# Nanobody variants against an ArpU family regulator

The target is an ArpU family phage transcriptional regulator from Pediococcus.

Target sequence: MAKYDEVARVLKQVPRLKRIAGKRLTDLRSPSPDGMPHGNGVEVDERIIGRLDAQKELENIMFCLSFLRDDYQQILLKKYMTADKQTDIAIAMDLGISDGTLYRWQSKALQEFKEAYYGY

Starting nanobody, numbered sequentially rather than by an antibody scheme: EVQLVESGGGVVQPGGSLRLSCAASGFTGPINFVYWYRQAAGIERELIASILLDAFISYVDSVKGRFTISRDNSENTMYLQMNSLRAEDTGLYYCATFTHRGGRKVQVWGQGTLVTVSS

Predicted complex (target, then binder):
């Protein structure tokens, strides 16, 4: 089982949240100059998901992603946040990196997103 | 040095169209978060359109159906197509993004391009 199964599950909800929320994603807020992002995410539950709740969770996910390196953001998008998953080989080619680099950067990206989203 | 430069503003009659461009230079990684803002005189800058991670496109209601955000990844150029322009669309239009320098998230703005909608 992957070390990051829980946080990957959050990212994997994005296509569903997007469908529920429709096309009304809001902008990302600028962080404070000194602040680390705080994950203020709501765990996604079918009973609780409304259109506004899905939109708020998408905003929170995008806000947390915005604090990662730009390359890490692309890795998480391509690996977890789209319905049309690419192979690792295709992702590495798109980013111009080796498979080994992709593996290492993916792990760092998940760790940084976990810290932003959960606060630890 | 990272830089965004807007162009394509001008004077146009109501109902007319303009295409704004935002040329990016000096960025060493992908540009993932692209925003267009506008600022009318005496008003705070307003976000009007965004395209995030090439996948999440949003517009404020006042421009929805009239404005289209897009980008050309091969040219590092972002666009705002503005159709059915109204007097209330008059203002200074900015593109913006985030990048990461020295472990910090840094917001980058263009200098703006002026759009005037008048008869």
């Amino acid at each position: 089982m992957a070390k990051y199964d829980e946080v990957a599950r959050v990212l994997k909800q994005v296509p569903r949240l997007k469908r529920i929320a429709g096309k009304r994603l809001t902008d990302l807020r600028s962080p404070s100059p000194d602040g680390m992002p705080h994950g203020n995410g709501v765990e996604v539950d079918e009973r609780i998901i409304g259109r506004l709740d899905a939109q708020k969770e998408l905003e929170n996910i995008m806000f947390c992603l915005s604090f990662l390196r730009d390359d890490y953001q692309q890795i998480l998008l391509k690996k977890y946040m789209t319905a049309d998953k690419q192979t690792d080989i295709a992702i590495a080619m798109d980013l111009g990196i080796s498979d080994g680099t992709l593996y290492r950067w993916q792990s760092k990206a998940l760790q940084e997103f976990k810290e932003a989203y959960y606060g630890y | 040095e990272v830089q965004l430069v807007e162009s394509g503003g001008g004077v146009v009659q109501p109902g007319g169209s303009l295409r704004l461009s935002c040329a990016a230079s000096g960025f060493t990684g992908p540009i993932n978060f692209v925003y267009w803002y506008r600022q009318a005189a005496g008003i705070e800058r307003e976000l009007i359109a965004s395209i995030l991670l090439d996948a999440f496109i949003s517009y404020v209601d006042s421009v929805k159906g009239r404005f289209t955000i897009s980008r050309d990844n091969s040219e590092n150029t972002m666009y705002l197509q503005m159709n059915s322009l109204r007097a209330e669309d008059t203002g200074l239009y900015y593109c913006a993004t985030f990048t990461h320098r020295g472990g910090r998230k840094v917001q980058v703005w263009g200098q703006g391009t002026l759009v005037t909608v008048s008869s």

All structures and effects on binding here are computed, not measured, and reflect how a structure prediction model judges each interface.

## CDR1 and the target helix at Asp70

The first design changes the binder's Asn32 to Arg in CDR1. The asparagine hydrogen-bonds to the target's Gln73, Gln74 and Asp70 backbone. This design is a far poorer predicted binder than the start, which remains the best design so far. It cannot be placed reliably on the target, perhaps because arginine is too long for a site that suits a compact amide.

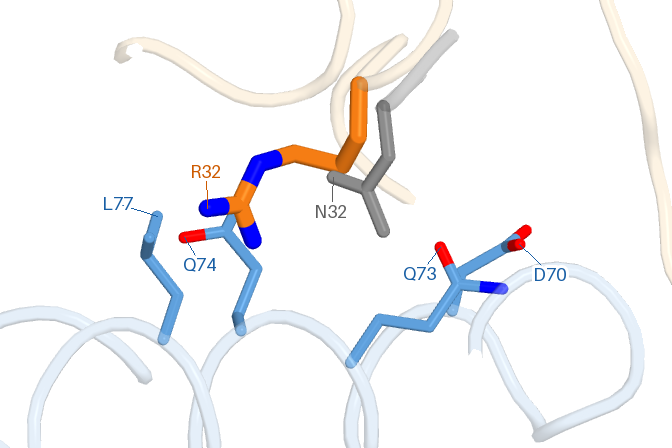
Asn32 (gray) to Arg (orange), overlaid on the earlier pose, with target Asp70, Gln73, Gln74 and Leu77 (blue). The close-ups each come from a single predicted structure, whose polar contacts are dashed; the discussion ignores those that don't recur across predictions.

Nearby in CDR1, the next substitution is Gly29 to Ser. The glycine has no consistent contact with the target. Predicted binding is about the same, and the start is retained. Serine rests against target Asp70 and hydrogen-bonds to it, but such a bond may gain little over those both groups can make with water.

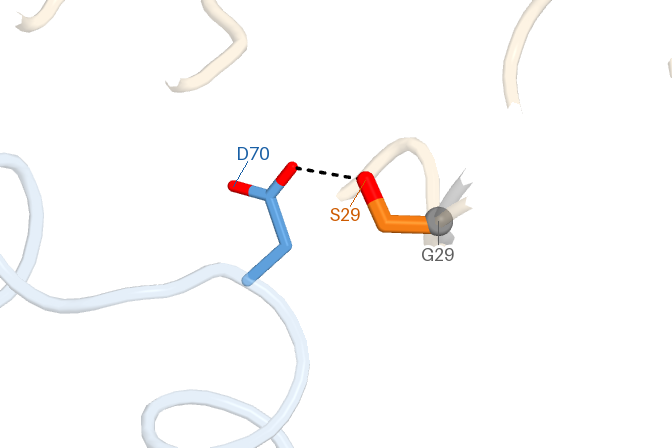
Gly29 to Ser, beside target Asp70.

## CDR2 and the surface around target Met62

Gly29 to Ser is now paired with Leu52 to Gln in CDR2, where the leucine touches target Met62. The pair gives a better predicted binder and becomes the best design so far. Ser29 again bonds to target Asp70, Gln52 still touches Met62, and the nanobody shifts on the target. Since serine alone changes little, glutamine probably contributes, by itself or with serine, though its contacts do not explain how.

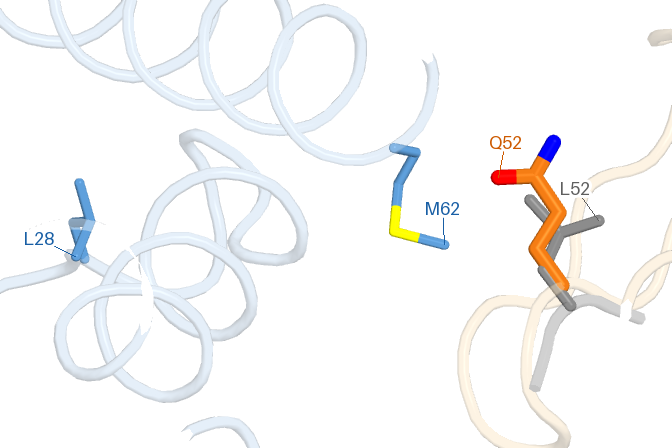
Leu52 to Gln, with target Leu28 and Met62.

On that background, the next design changes Phe56 to Tyr. The phenylalanine lies against target Val14, Lys18 and Met62. The result is a better predicted binder, and tyrosine is carried forward. Its ring sits along target Leu58, Glu59 and Met62, with a hydrogen bond to Glu59. Elsewhere, binder Leu53 gains contact with target Leu65, while binder Lys64 comes near the like-charged target Arg51. The benefit may lie in the ring's new seat on the helix more than in the hydrogen bond.

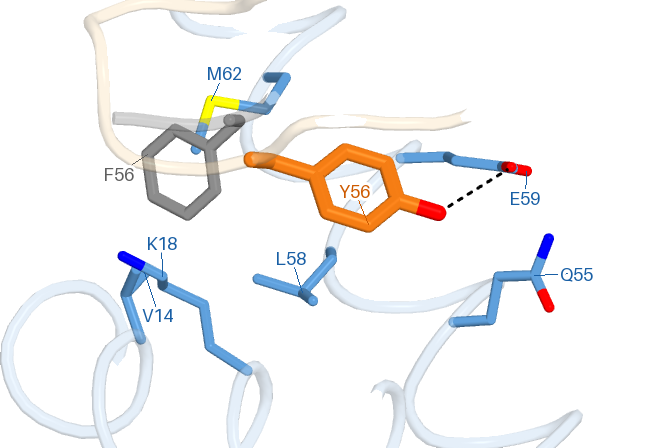
Phe56 to Tyr, among target Val14, Lys18, Leu58, Glu59 and Met62.

Two substitutions come together next: Ala55 to Leu in CDR2 and Thr99 to Gly in CDR3. The alanine's backbone hydrogen-bonds to target Lys18, and the threonine bonds to target Asp70. This is neither a better nor a poorer predicted binder, and neither change is kept. Leucine reaches the target's hydrophobic Met62, Leu77 and Met81 but lacks the Lys18 bond. Glycine hardly meets Asp70, which gains a salt bridge with binder Arg101. Gains and losses may cancel, but the pairing hides each substitution's effect.

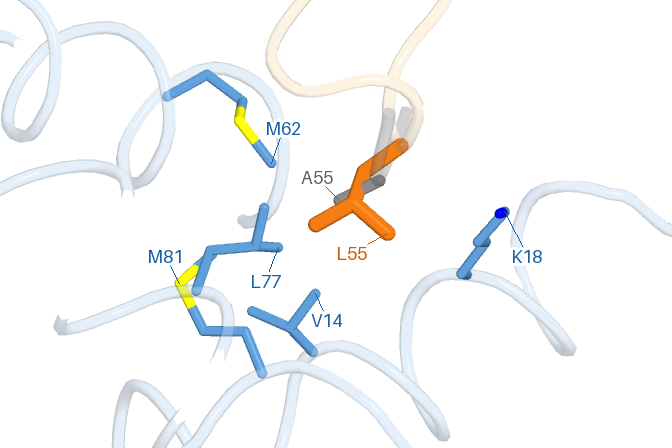
Ala55 to Leu, with target Val14, Lys18, Met62, Leu77 and Met81.

## The polar site and the neighboring hydrophobic patch

In CDR1, the next design changes Pro30 to Asp. The proline rests against target Asp70 and Gln74. Aspartate makes a poorer predicted binder than the best design so far. It only grazes those residues, so the loss of proline's snug, rigid ring is a likely cause. A negative charge near target Asp70 and Asp71 may add to the cost.

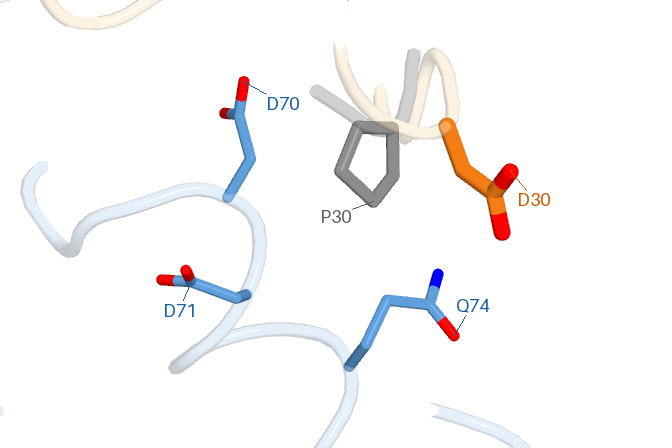
Pro30 to Asp, near target Asp70, Asp71 and Gln74.

Asn32 to Asp replaces the binder amide that bonds to target Asp70, Gln73 and Gln74 with an acid of similar shape. The design is a far poorer predicted binder, and no dependable bound arrangement emerges. Size alone seems insufficient here: aspartate's side chain cannot donate a hydrogen bond, and it would bring negative charge toward Asp70.

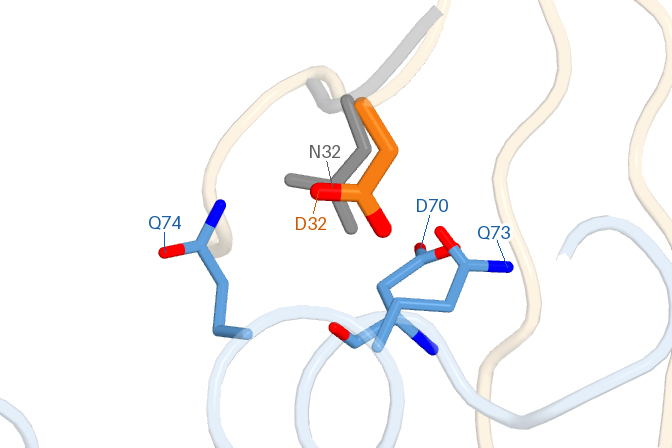
Asn32 to Asp, overlaid on the earlier pose, with target Asp70, Gln73 and Gln74.

In CDR2, the next substitution is Ala55 to Ile. Alanine offers only its backbone bond to target Lys18. Isoleucine yields a better predicted binder, which becomes the best design so far. It preserves that bond while reaching target Val14, Met62, Leu77 and Met81, and binder Lys64 is no longer close to target Arg51. Covering the hydrophobic patch without sacrificing the backbone bond probably helps, a combination the leucine design lacks.

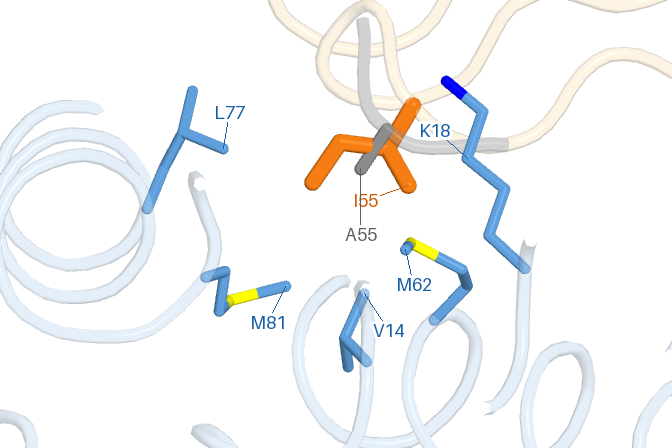
Ala55 to Ile, with target Val14, Lys18, Met62, Leu77 and Met81.

The following design combines Pro30 to Ser with Ile55 to Tyr. Proline touches target Asp70 and Gln74, while isoleucine covers the hydrophobic patch. Together the substitutions give a poorer predicted binder. Serine scarcely reaches proline's partners, and tyrosine keeps the Lys18 bond and much of the patch but misses target Met81. Either change could be responsible, so this does not show that the patch rejects an aromatic ring.

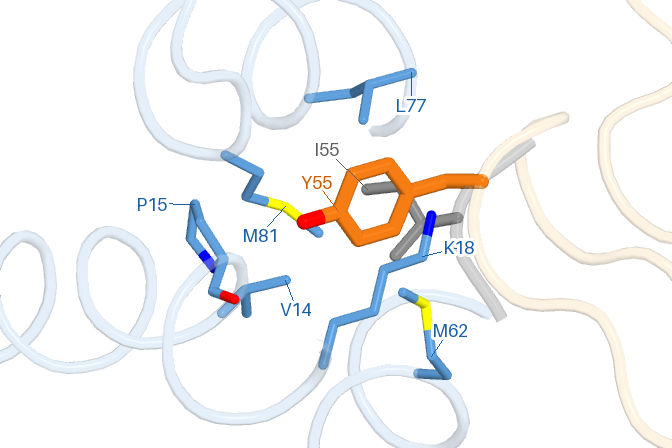
Ile55 to Tyr, with target Val14, Lys18, Met62, Leu77 and Met81.

## CDR3 at the target loop, and the flanking helices

Within CDR3, Phe98 to Leu accompanies His100 to Leu. The phenylalanine touches target Ser66. The histidine hydrogen-bonds to target Asp70 and the backbone of Ser66 and Leu68, and lies against Phe67, Leu68 and Arg69, where a helix gives way to a loop. A far poorer predicted binder results. The nanobody adopts a different pose, with Leu98 against target Glu59 and Phe63, and Leu100 against target Phe63 and Phe67. Losing histidine's polar anchor may help dislodge it, though both substitutions could contribute.

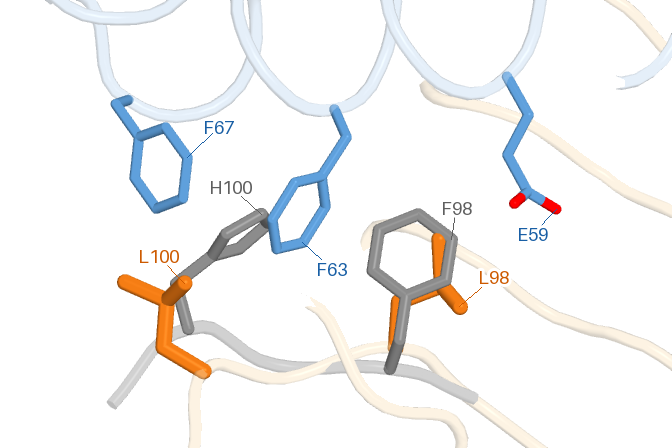
Phe98 to Leu and His100 to Leu, with the old binder overlaid on the new pose near target Glu59, Phe63 and Phe67.

Asn32 to Gln lengthens the CDR1 side chain that bonds to target Asp70, Gln73 and Gln74. This is a poorer predicted binder than the best design so far. Glutamine only brushes Gln74, and the binder's Ser29 and Pro30 lose close contacts too. Because the amide is retained, the result suggests that its exact reach matters.

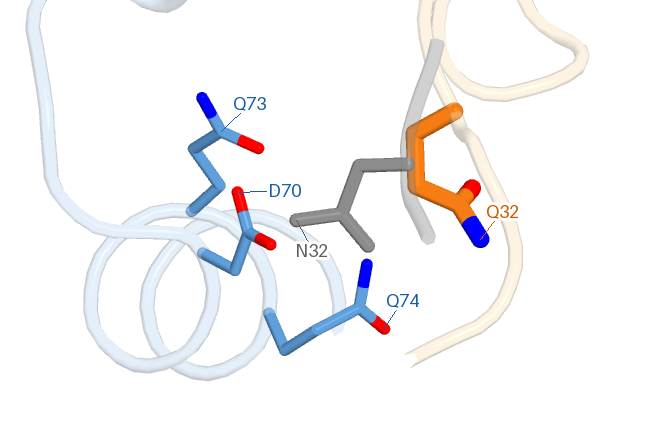
Asn32 to Gln, with target Asp70, Gln73 and Gln74.

The next design changes Tyr56 to Leu in CDR2. Tyrosine contacts target Leu58, Glu59 and Met62 and hydrogen-bonds to Glu59. The two designs are comparable predicted binders, and tyrosine stays. Leucine touches Glu59 and Met62 without a hydrogen bond, which suggests that nonpolar contact with this stretch of helix is enough.

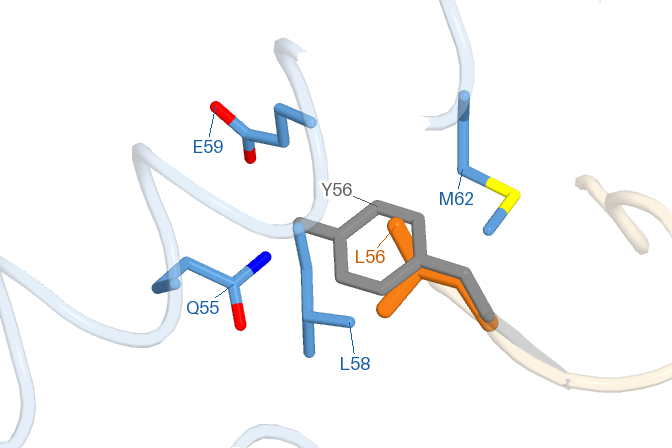
Tyr56 to Leu, with target Gln55, Leu58, Glu59 and Met62.

His100 to Met replaces the CDR3 ring that engages the target from Ser66 to Asp70. With methionine, the design is a poorer predicted binder. The new residue contacts only target Arg69, and binder Phe98 loses its contact with target Ser66. A flexible, nonpolar chain presumably cannot replace histidine's hydrogen bonds to the target backbone.

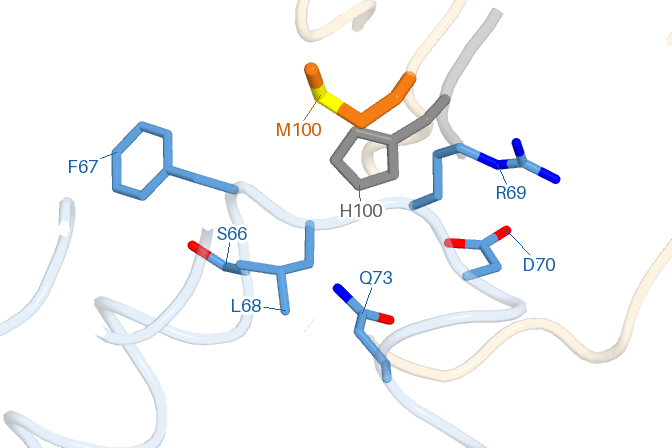
His100 to Met, beside target Ser66 through Asp70 and Gln73.

His100 to Leu now appears alone, removing the same ring from the target loop. It gives a poorer predicted binder than the best design so far. Leucine makes only glancing contact with target Arg69, again pointing to a need for hydrogen bonding. The drop is smaller than when Phe98 to Leu accompanies it, so that substitution probably adds to the loss in the pair.

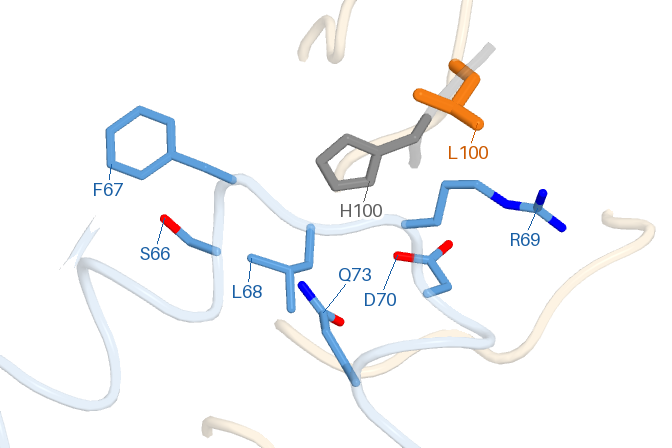
His100 to Leu, beside target Ser66 through Asp70 and Gln73.

## Where CDR1 and CDR3 meet the target

Asn32 to Lys and His100 to Arg come together in the next design. Both original residues hydrogen-bond to target Asp70 and its neighbors. The combination is a far poorer predicted binder, with no trustworthy placement on the target. Positive charges might seem suited to an aspartate, but these long side chains probably cannot reproduce the original bonding geometry. Their separate effects are unresolved.

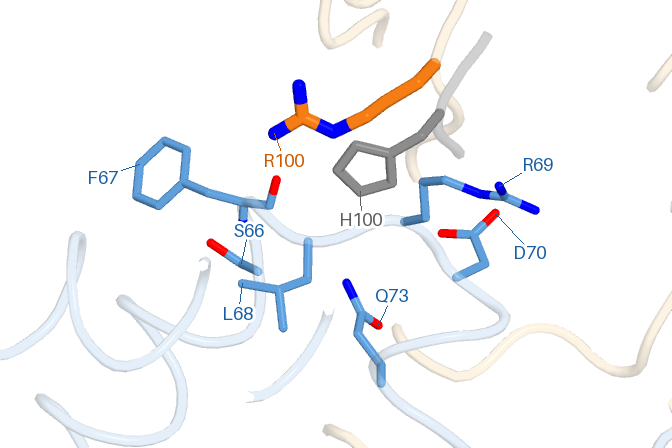
His100 to Arg, overlaid on the earlier pose, with target Ser66 through Asp70 and Gln73.

Another design changes Ser29 to Gly and Asn32 to Tyr. The serine bonds to target Asp70, and the asparagine to Asp70, Gln73 and Gln74. Compared with the best design so far, it is a far poorer predicted binder. Glycine makes no lasting contact, tyrosine merely leans on Gln74, and binder Pro30 loses its contacts. The other substitutions at position 32 make tyrosine the likelier cause, although it is not tested alone.

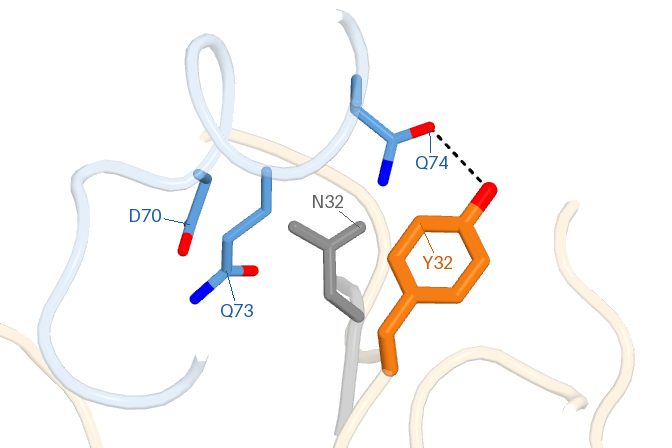
Asn32 to Tyr, with target Asp70, Gln73 and Gln74.

In CDR3, Thr99 to Ile replaces a residue that hydrogen-bonds to target Asp70. Predicted binding is essentially unchanged, and threonine is retained. Isoleucine has no regular target partner, while binder Lys105 gains contact with target Ser66 and Phe67. The threonine bond may be dispensable, or the lysine contacts may compensate.

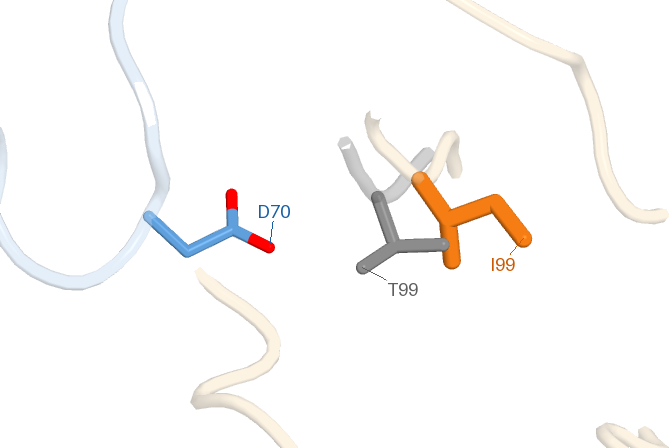
Thr99 to Ile, near target Asp70.

In CDR1, Phe33 to Leu replaces a ring that sits against target Met62 and Ser66. This design is a poorer predicted binder. Leucine fails to hold contact with the target, and neighboring Asn32 gains contact with target Asp70 but loses its bond to Gln73. The larger ring probably both reaches the helix and helps position CDR1.

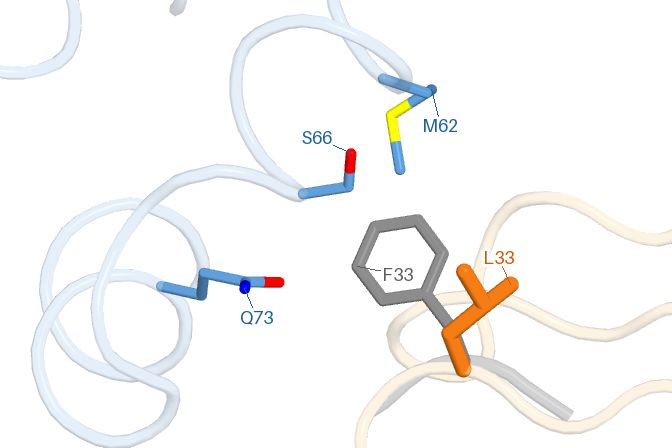
Phe33 to Leu, with target Met62, Ser66 and Gln73.

## The whole interface

The best design overall carries Gly29 to Ser, Leu52 to Gln, Ala55 to Ile and Phe56 to Tyr. It is a far better predicted binder than the start, and its interface is modelled with confidence.

Its sequence: EVQLVESGGGVVQPGGSLRLSCAASGFTSPINFVYWYRQAAGIERELIASIQLDIYISYVDSVKGRFTISRDNSENTMYLQMNSLRAEDTGLYYCATFTHRGGRKVQVWGQGTLVTVSS

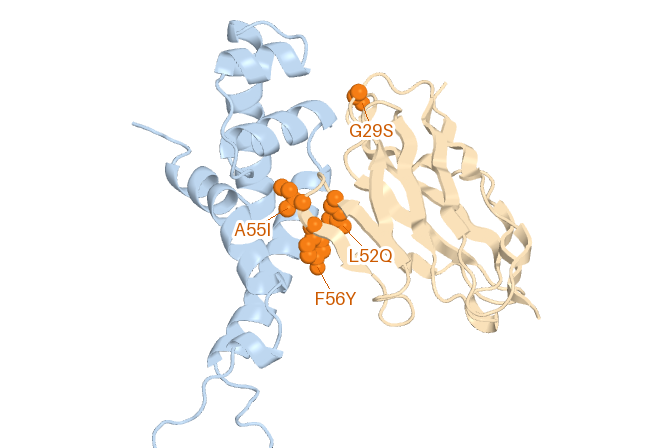
The final complex, with the target pale blue, the binder pale orange and side chains that differ from the start as orange spheres.

The predictions favor a precise polar fit around target Ser66 to Gln74. On the binder, that means the short, neutral amide of Asn32 and the hydrogen-bonding ring of His100, supported by the rings of Pro30, Phe33 and probably Phe98. Around target Met62, they favor nonpolar coverage: isoleucine at binder position 55, with its backbone bond to target Lys18 intact, and tyrosine or leucine at 56. Binder Ser29 and Gln52 are favored as a pair, while position 99 tolerates isoleucine.

They disfavor longer or charged side chains at binder position 32, nonpolar replacements at 100, aspartate at 30 and the smaller leucine at 33. An extra hydrogen bond or an opposite charge near target Asp70 does not by itself ensure a better predicted binder.